Substitutions in a nanobody against a bacterial CYTH domain protein

The target is a CYTH domain-containing protein from bacteria, and the sequence shown may be just one domain of it. The modelled site spans several strands, neighbouring loops and parts of helices. Every effect on binding described here, like every structure, is computed rather than measured.

Target sequence: MGTCGQAEIELKFPLPGPETTREKLLQLGFVSHGRLFEHNLVLDTPEGALAADGRLLRLRRDDSIRLTFKEPHEEAALHGRFKAKRESELEVADFETLRHIFQRLGFTKERIYEKYREHFTRADRVCAELDCLPHLGYFLELEAPPEKIEEVAAALGLDPASGKRENYFRLFTDYCAARGLELQDMRFADERPA

Starting nanobody: QVQLVETGGGLVQPGGSLRLSCTASGFTLSGYFVTWYRQAPGKQRELVAVIESEYGIKNYTDSVRGRFTISRDNTKNMVYLQMNSLKPEDTAVYYCNVHFDPSWGQGTQVTVSS

Predicted starting complex, target first:
Amino acid sequence: MGTCGQAEIELKFPLPGPETTREKLLQLGFVSHGRLFEHNLVLDTPEGALAADGRLLRLRRDDSIRLTFKEPHEEAALHGRFKAKRESELEVADFETLRHIFQRLGFTKERIYEKYREHFTRADRVCAELDCLPHLGYFLELEAPPEKIEEVAAALGLDPASGKRENYFRLFTDYCAARGLELQDMRFADERPA
Amino acid sequence: QVQLVETGGGLVQPGGSLRLSCTASGFTLSGYFVTWYRQAPGKQRELVAVIESEYGIKNYTDSVRGRFTISRDNTKNMVYLQMNSLKPEDTAVYYCNVHFDPSWGQGTQVTVSS
Repeated sequence: MGTCGQAEIELKFPLPGPETTREKLLQLGFVSHGRLFEHNLVLDTPEGALAADGRLLRLRRDDSIRLTFKEPHEEAALHGRFKAKRESELEVADFETLRHIFQRLGFTKERIYEKYREHFTRADRVCAELDCLPHLGYFLELEAPPEKIEEVAAALGLDPASGKRENYFRLFTDYCAARGLELQDMRFADERPA
Repeated sequence: QVQLVETGGGLVQPGGSLRLSCTASGFTLSGYFVTWYRQAPGKQRELVAVIESEYGIKNYTDSVRGRFTISRDNTKNMVYLQMNSLKPEDTAVYYCNVHFDPSWGQGTQVTVSS
């Protein structure tokens, strides 16, 4: 039952490549549940009202369709370098119908990001996500109580202080600024792997 | 210490072809995102193409899709950008970059003019 990811802290670690971290996850007793491609549609008002308040409204398609709403946790300031978000999630039957409903409600600003995600779990309820993002490259997300995140990060040879609290679009904005790029969406090419 | 070097640029007529090369020293390109960007005079630097080996991903900006092909030769530690059906709007300095290094090399000039 929701043994990870719920009301817990999430932290993203940039990786130069995925292979070493994947091997270490397996050696530490994590079990892979496979890799999925995700198409993520982030919705907002034209003025960006949700983003301005640290909220996220997202419609995701992978092996299912899910609506996710993230909002700041009241204790976020207490965790500093750890991302603390309250998350509400619902499986839905039809992507385009729900997209249309939100558009009619005024959520007409759309941004797309794609990613590959390999989901890992371990018996002590730590969740790890090995992510591949267009442009940004590779990340390890850890979702667990803060002390567990630090323990696992250290075991993987990662500096817990190097973890990022930002969502991927904020990281993408910083990536683009550092490179003088003006890109809106994070998408892979039409030539996606089979 | 680590370095990416772009080569293969030149002057070519519209409809012509060039192959750009991105060569790495000090590290192995396999296992990384390698991206070609370009910057025309007075314009912002823009993405052209990307290659990623773990998932077999290739991405192209819309203006070059169908005309440019990105590829990799791991035995030579090189990434290529094959540019066909070149147009004057492809005139730019072309750069290659890896996702974790925000620094830019000197680039290679591509000029397409009649």

Numbering runs sequentially along each chain and follows no antibody scheme. Substitutions are always in the nanobody, whose binding loops are CDR1, CDR2 and CDR3. Each mutant is compared with the working design, the best so far, which is initially the starting nanobody.

What happens on changing tyrosine 32 to proline in CDR1 and asparagine 97 to leucine in CDR3?

Prediction: The mutant is a better predicted binder and becomes the working design. Tyr32 rests against target Pro16, whereas Pro32 only grazes target Pro16 and Tyr138. Asn97 and Leu97 both brush target Arg179, with leucine also just reaching target Tyr175. These faint contacts do not explain the gain.

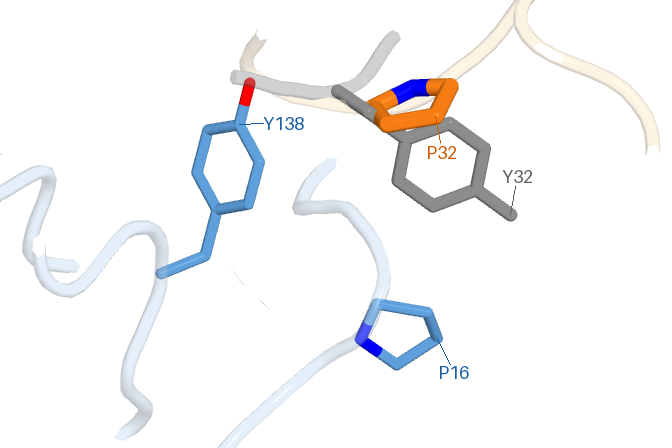
Tyrosine 32 to proline beside target Pro16 and Tyr138, with the old side chain gray, the new one orange and target residues blue. Each close-up shows one of several predicted models, with close polar atoms joined by dashes; the description keeps to bonds found in a majority of the models.

How does the design fare with leucine 97 to asparagine and histidine 99 to leucine, both in CDR3?

Prediction: It is a far poorer predicted binder, with no reliable placement on the target. His99 hydrogen-bonds to the backbone of target Leu15 and Pro16 and lies along target Leu136, Gly137 and Tyr138. A leucine side chain cannot form such bonds, which may matter, although position 97 changes too.

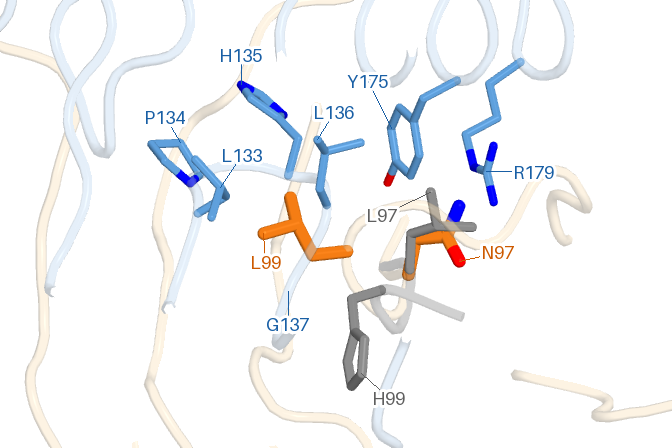
Histidine 99 to leucine and leucine 97 to asparagine, overlaid on the earlier pose near target Leu136, Tyr175 and Arg179.

What about leucine 97 to arginine with aspartate 101 to asparagine, again in CDR3?

Prediction: A poorer predicted binder results. Where Leu97 makes only glancing contact, Arg97 presses against target Arg179, so repulsion between positive charges is a plausible cause. Asn101 keeps the backbone hydrogen bond that Asp101 makes to that arginine.

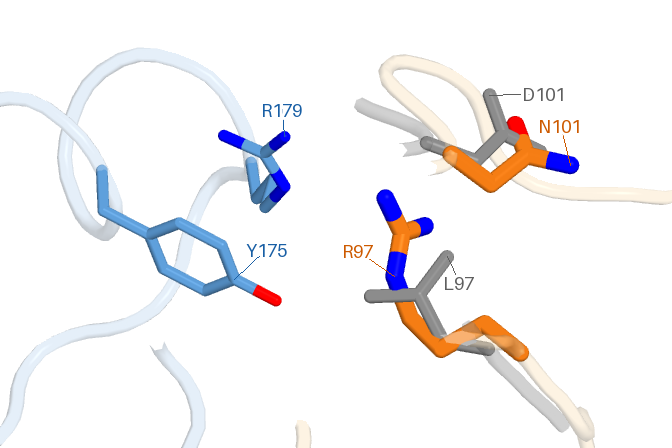
Leucine 97 to arginine and aspartate 101 to asparagine, with target Tyr175 and Arg179.

In CDR2, what follows from tyrosine 55 to phenylalanine and asparagine 59 to leucine?

Prediction: This pair makes a much poorer predicted binder. In the working design, Tyr55 nestles among target Pro18, Arg35, Tyr116, Cys132 and Tyr138, and Asn59 meets target Phe188. Both substitutions remove polar groups that may help seat the loop, but the mutant has no dependable bound arrangement to inspect.

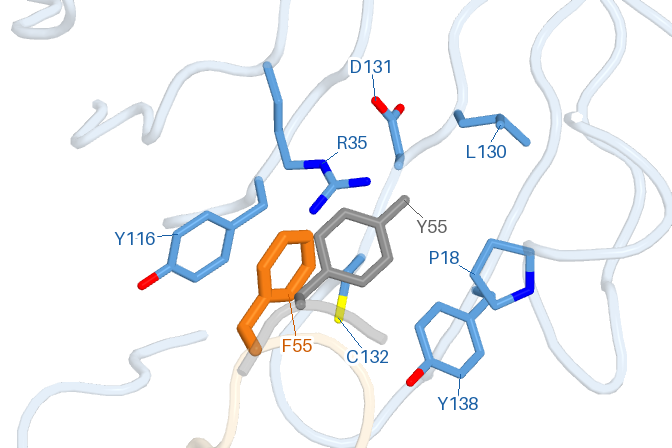
Tyrosine 55 to phenylalanine among target Arg35, Tyr116, Cys132 and Tyr138.

And if proline 32 to tyrosine accompanies tyrosine 55 to phenylalanine?

Prediction: Again the mutant is a far poorer predicted binder, and its position on the target is uncertain. Tyr32 merely restores the starting residue in place of a lightly touching proline. Suspicion therefore falls on the missing Tyr55 hydroxyl, though that change is not tested alone.

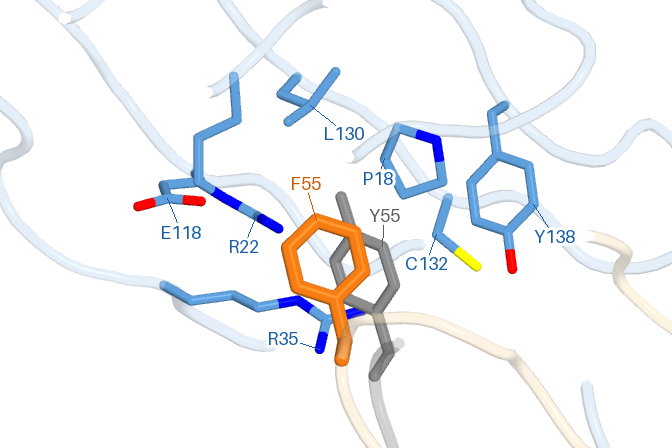
Tyrosine 55 to phenylalanine, with target Arg35, Glu118, Leu130 and Cys132.

What is the effect of tyrosine 55 to glutamate plus proline 102 to tryptophan in CDR3?

Prediction: The result is a much poorer predicted binder, for which no convincing complex emerges. Glutamate puts a charge where a well-surrounded ring sits, while tryptophan adds bulk where Pro102 only skims target Ala178 and Arg179. Either could upset the fit.

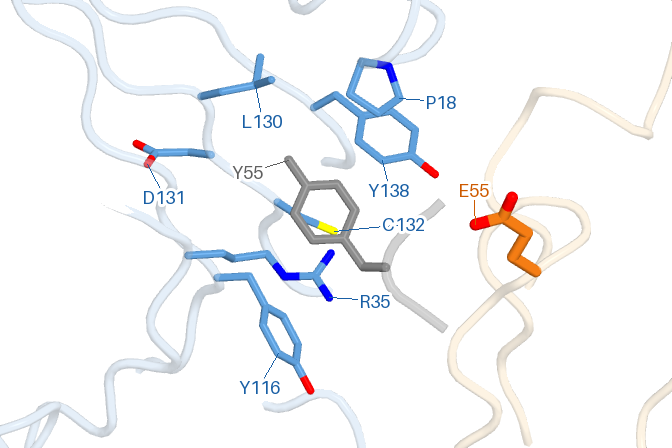
Tyrosine 55 to glutamate, overlaid on the earlier pose near target Arg35, Tyr116 and Tyr138.

How do glutamate 52 to glutamine and asparagine 59 to serine, both in CDR2, affect the design?

Prediction: They make it a far poorer predicted binder. Gln52 keeps the hydrogen bond to target Tyr138 but loses the close fit of Glu52 against it, and Ser59 touches target Ala189 in place of Phe188. Looser contact with these rings may contribute, but hardly accounts for so large a drop.

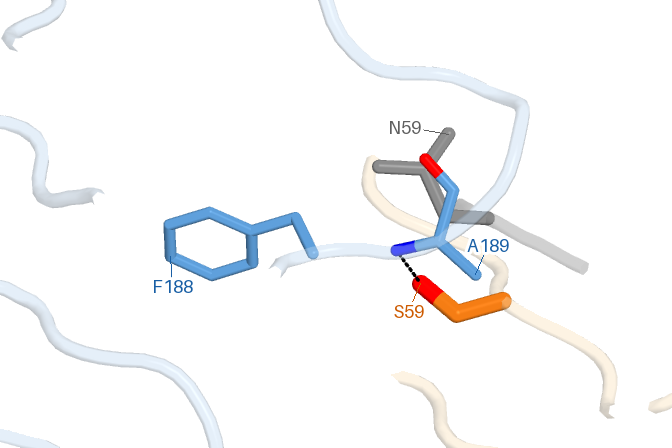
Asparagine 59 to serine beside target Phe188 and Ala189.

What comes of glycine 31 to aspartate in CDR1 together with aspartate 101 to serine?

Prediction: This is a better predicted binder, and both substitutions join the working design. Asp31, like glycine, scarcely reaches target Pro16, and Ser101 retains the backbone hydrogen bond to target Arg179. Elsewhere, binder Pro32, Leu47 and Glu52 settle against target Tyr138, Ala189 and Cys132 respectively, while binder Arg65 loses a salt bridge to target Asp190. The benefit may come from a small shift in overall fit.

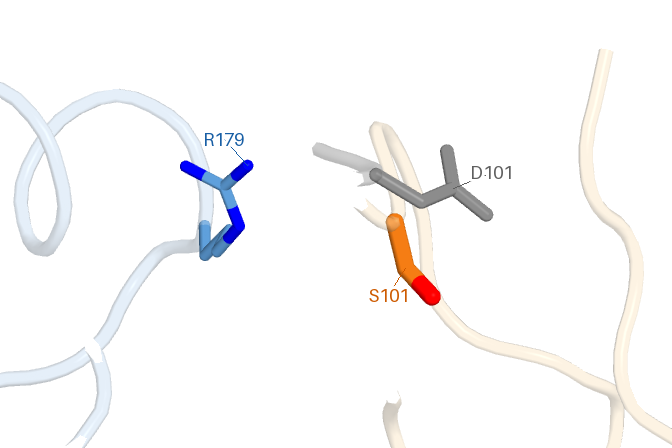
Aspartate 101 to serine beside target Arg179.

How does proline 32 to glycine with histidine 99 to serine compare?

Prediction: The mutant is a poorer predicted binder. Gly32 largely gives up the proline's contact with target Tyr138. His99 spans target Leu136 to Tyr138, whereas Ser99 touches only Leu136 and hydrogen-bonds to its backbone. Reduced contact or a more flexible CDR1 could be responsible.

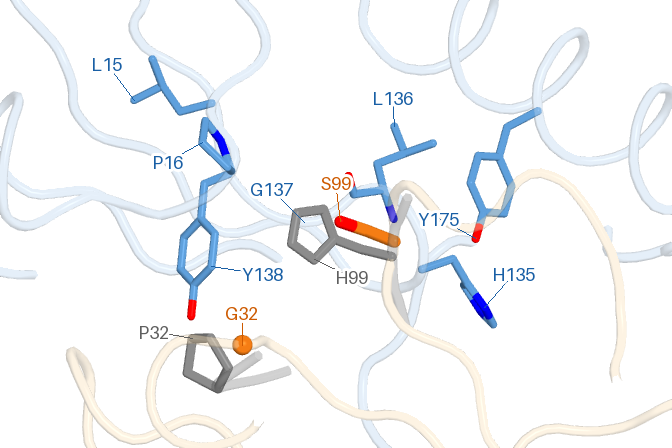
Histidine 99 to serine and proline 32 to glycine, with target Pro16, Leu136 and Tyr138.

What happens with phenylalanine 33 to alanine in CDR1 and proline 102 to glutamate?

Prediction: Together they give a far poorer predicted binder. Phe33 covers target Cys132, Leu133, Pro134, Gly137, Tyr138 and Phe188, while Pro102 brushes target Arg179. Neither replacement holds a lasting contact, and binder Glu52 loses its hydrogen bond to target Tyr138. Alanine is probably too small for this largely nonpolar patch.

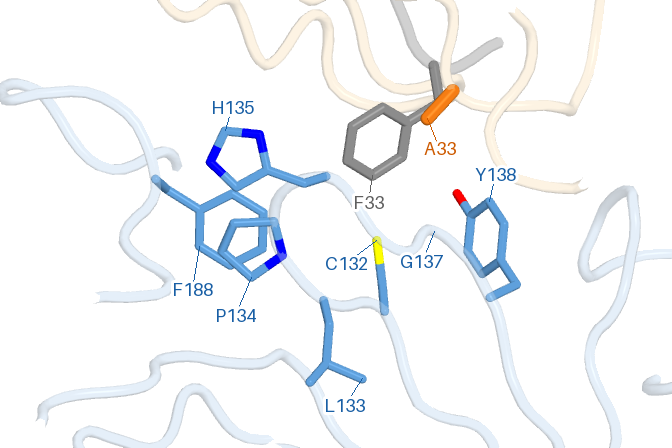
Phenylalanine 33 to alanine, with target Cys132, Pro134, Tyr138 and Phe188.

What about phenylalanine 33 to methionine combined with histidine 99 to serine?

Prediction: A better predicted binder emerges and becomes the working design. Met33 keeps the ring's contacts with target Pro134, Gly137 and Tyr138, drops the others and adds target His135. Ser99 trades the histidine's broader contact for a hydrogen bond to the backbone of target Leu136, and its own backbone bonds to target Arg179. Binder Asp31 now bonds to the backbone of target Glu19, despite their like charges. Since Ser99 also appears in a poorer predicted binder, its value may depend on the accompanying substitution.

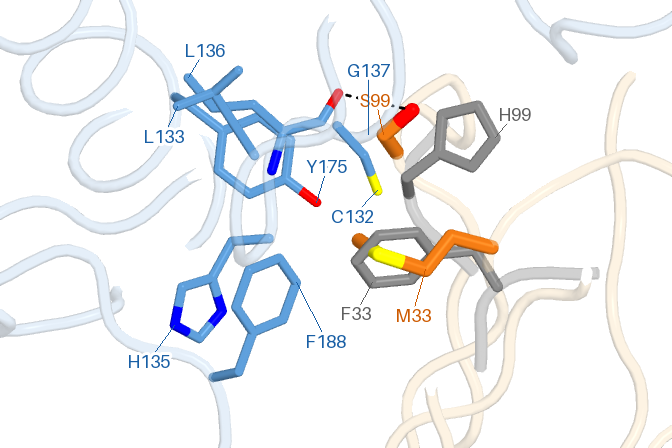
Phenylalanine 33 to methionine and histidine 99 to serine, with target His135, Leu136 and Gly137.

What do asparagine 59 to arginine and leucine 97 to phenylalanine do?

Prediction: The mutant is about as good a predicted binder, so the working design stays. Arg59 preserves the contact with target Phe188 and adds a hydrogen bond to target Tyr116. Phe97 leans on target Arg179 more fully than leucine does. These extra contacts bring no clear net benefit.

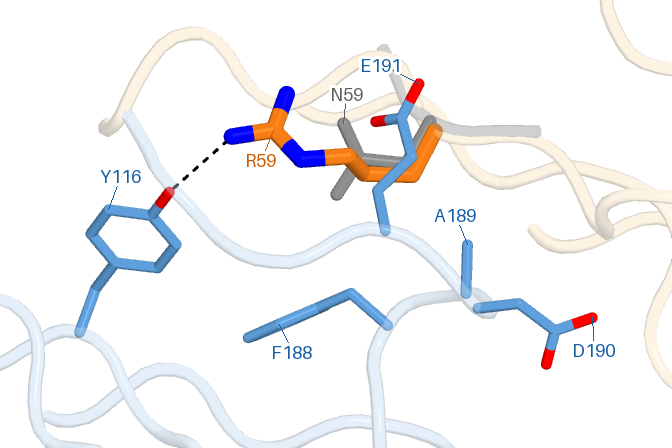
Asparagine 59 to arginine near target Tyr116 and Phe188.

How does the design respond to glutamate 52 to leucine and serine 99 to methionine?

Prediction: It becomes a poorer predicted binder. Leu52 contacts target Tyr116, Cys132 and Phe188 but forfeits the hydrogen bond to target Tyr138. Met99 reaches target Pro14, Leu15 and Phe139 but no longer bonds to the backbone of target Leu136. Binder Tyr55 also loses its bond to the backbone of target Glu118. Added nonpolar contact apparently fails to repay the lost hydrogen bonds.

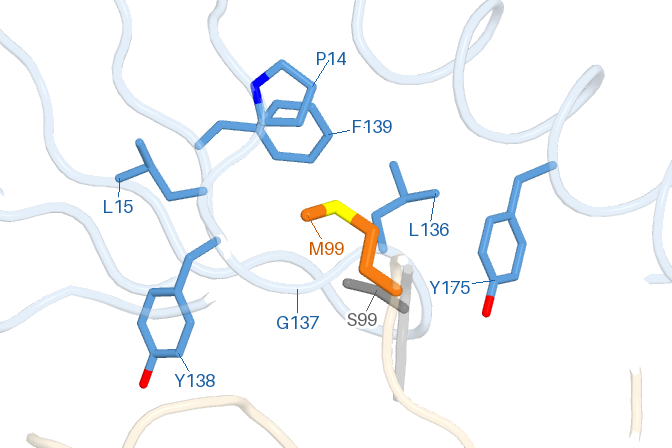
Serine 99 to methionine, with target Pro14, Leu15, Leu136 and Phe139.

What follows from methionine 33 to phenylalanine with tyrosine 55 to phenylalanine?

Prediction: This mutant is a much poorer predicted binder. Phe33 recovers its earlier contacts. Phe55 stays against target Arg35, Tyr116 and Cys132, but lacks the hydrogen bonds Tyr55 makes to the backbone of target Glu118 and Leu130. This again suggests that the hydroxyl matters, although the reversal at position 33 may share the cost.

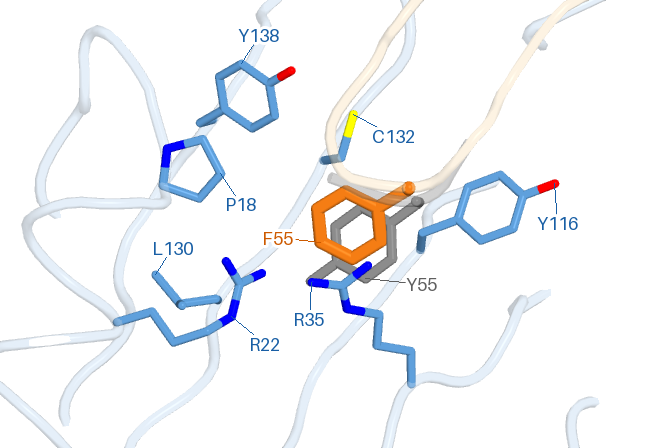
Tyrosine 55 to phenylalanine near target Arg35, Tyr116, Leu130 and Cys132.

What is the effect of valine 50 to tyrosine and isoleucine 57 to phenylalanine, both in CDR2?

Prediction: The pair yields a poorer predicted binder. Tyr50 meets target Phe188 as valine does, while Phe57 keeps the isoleucine's contact with target Tyr116 but loses Phe188. Contacts also shift at binder Met33, Glu52 and Glu54, suggesting that the larger rings displace their neighbours.

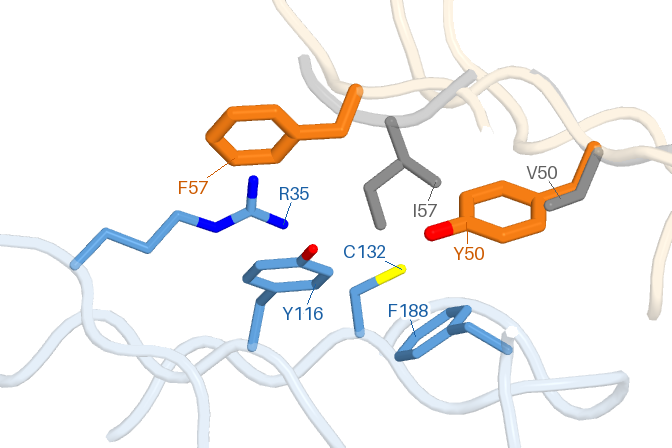
Isoleucine 57 to phenylalanine and valine 50 to tyrosine, with target Tyr116 and Phe188.

The best design overall carries Asp31, Pro32, Met33, Leu97, Ser99 and Ser101. It is a far better predicted binder than the starting nanobody, and its interface is modelled with confidence.

Final sequence: QVQLVETGGGLVQPGGSLRLSCTASGFTLSDPMVTWYRQAPGKQRELVAVIESEYGIKNYTDSVRGRFTISRDNTKNMVYLQMNSLKPEDTAVYYCLVSFSPSWGQGTQVTVSS

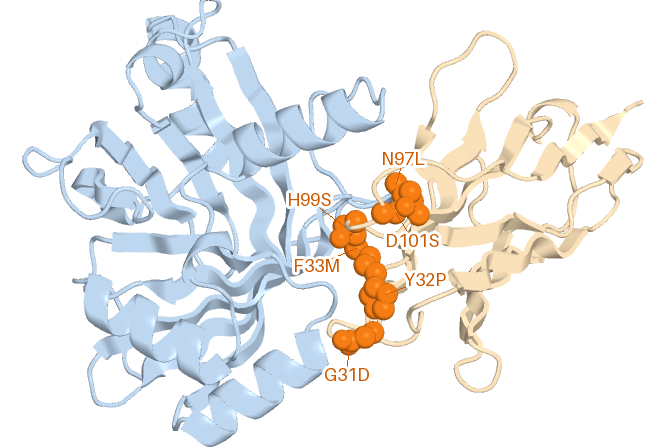
The whole final complex, with the target pale blue, the binder pale orange and side chains that differ from the start as orange spheres.

Because the substitutions come in pairs, preferences at single positions are inferences. In CDR2, the predictions favor Tyr55, whose ring lies against target Arg35, Tyr116 and Cys132 while its hydroxyl can bond to target backbone. They also favor Glu52 against target Tyr138 and the modestly sized Val50 and Ile57 beside target Phe188. Position 33 appears to need a substantial nonpolar side chain, such as methionine, and position 99 a hydrogen-bonding one, serine or histidine.

Binder position 101 holds target Arg179 through its backbone, and serine suits it when paired with Asp31. Pro32 and Leu97 are favored together despite little direct contact. Untested support comes from binder Glu54, which forms salt bridges with target Arg22 and Arg35, and from framework Tyr37, Gln44 and Trp104 around target Leu181 and Glu182. The predictions argue against replacing Tyr55, shrinking position 33, putting positive charge at position 97, crowding positions 50 and 57 with rings, or exchanging the hydrogen bonds at positions 52 and 99 for nonpolar bulk.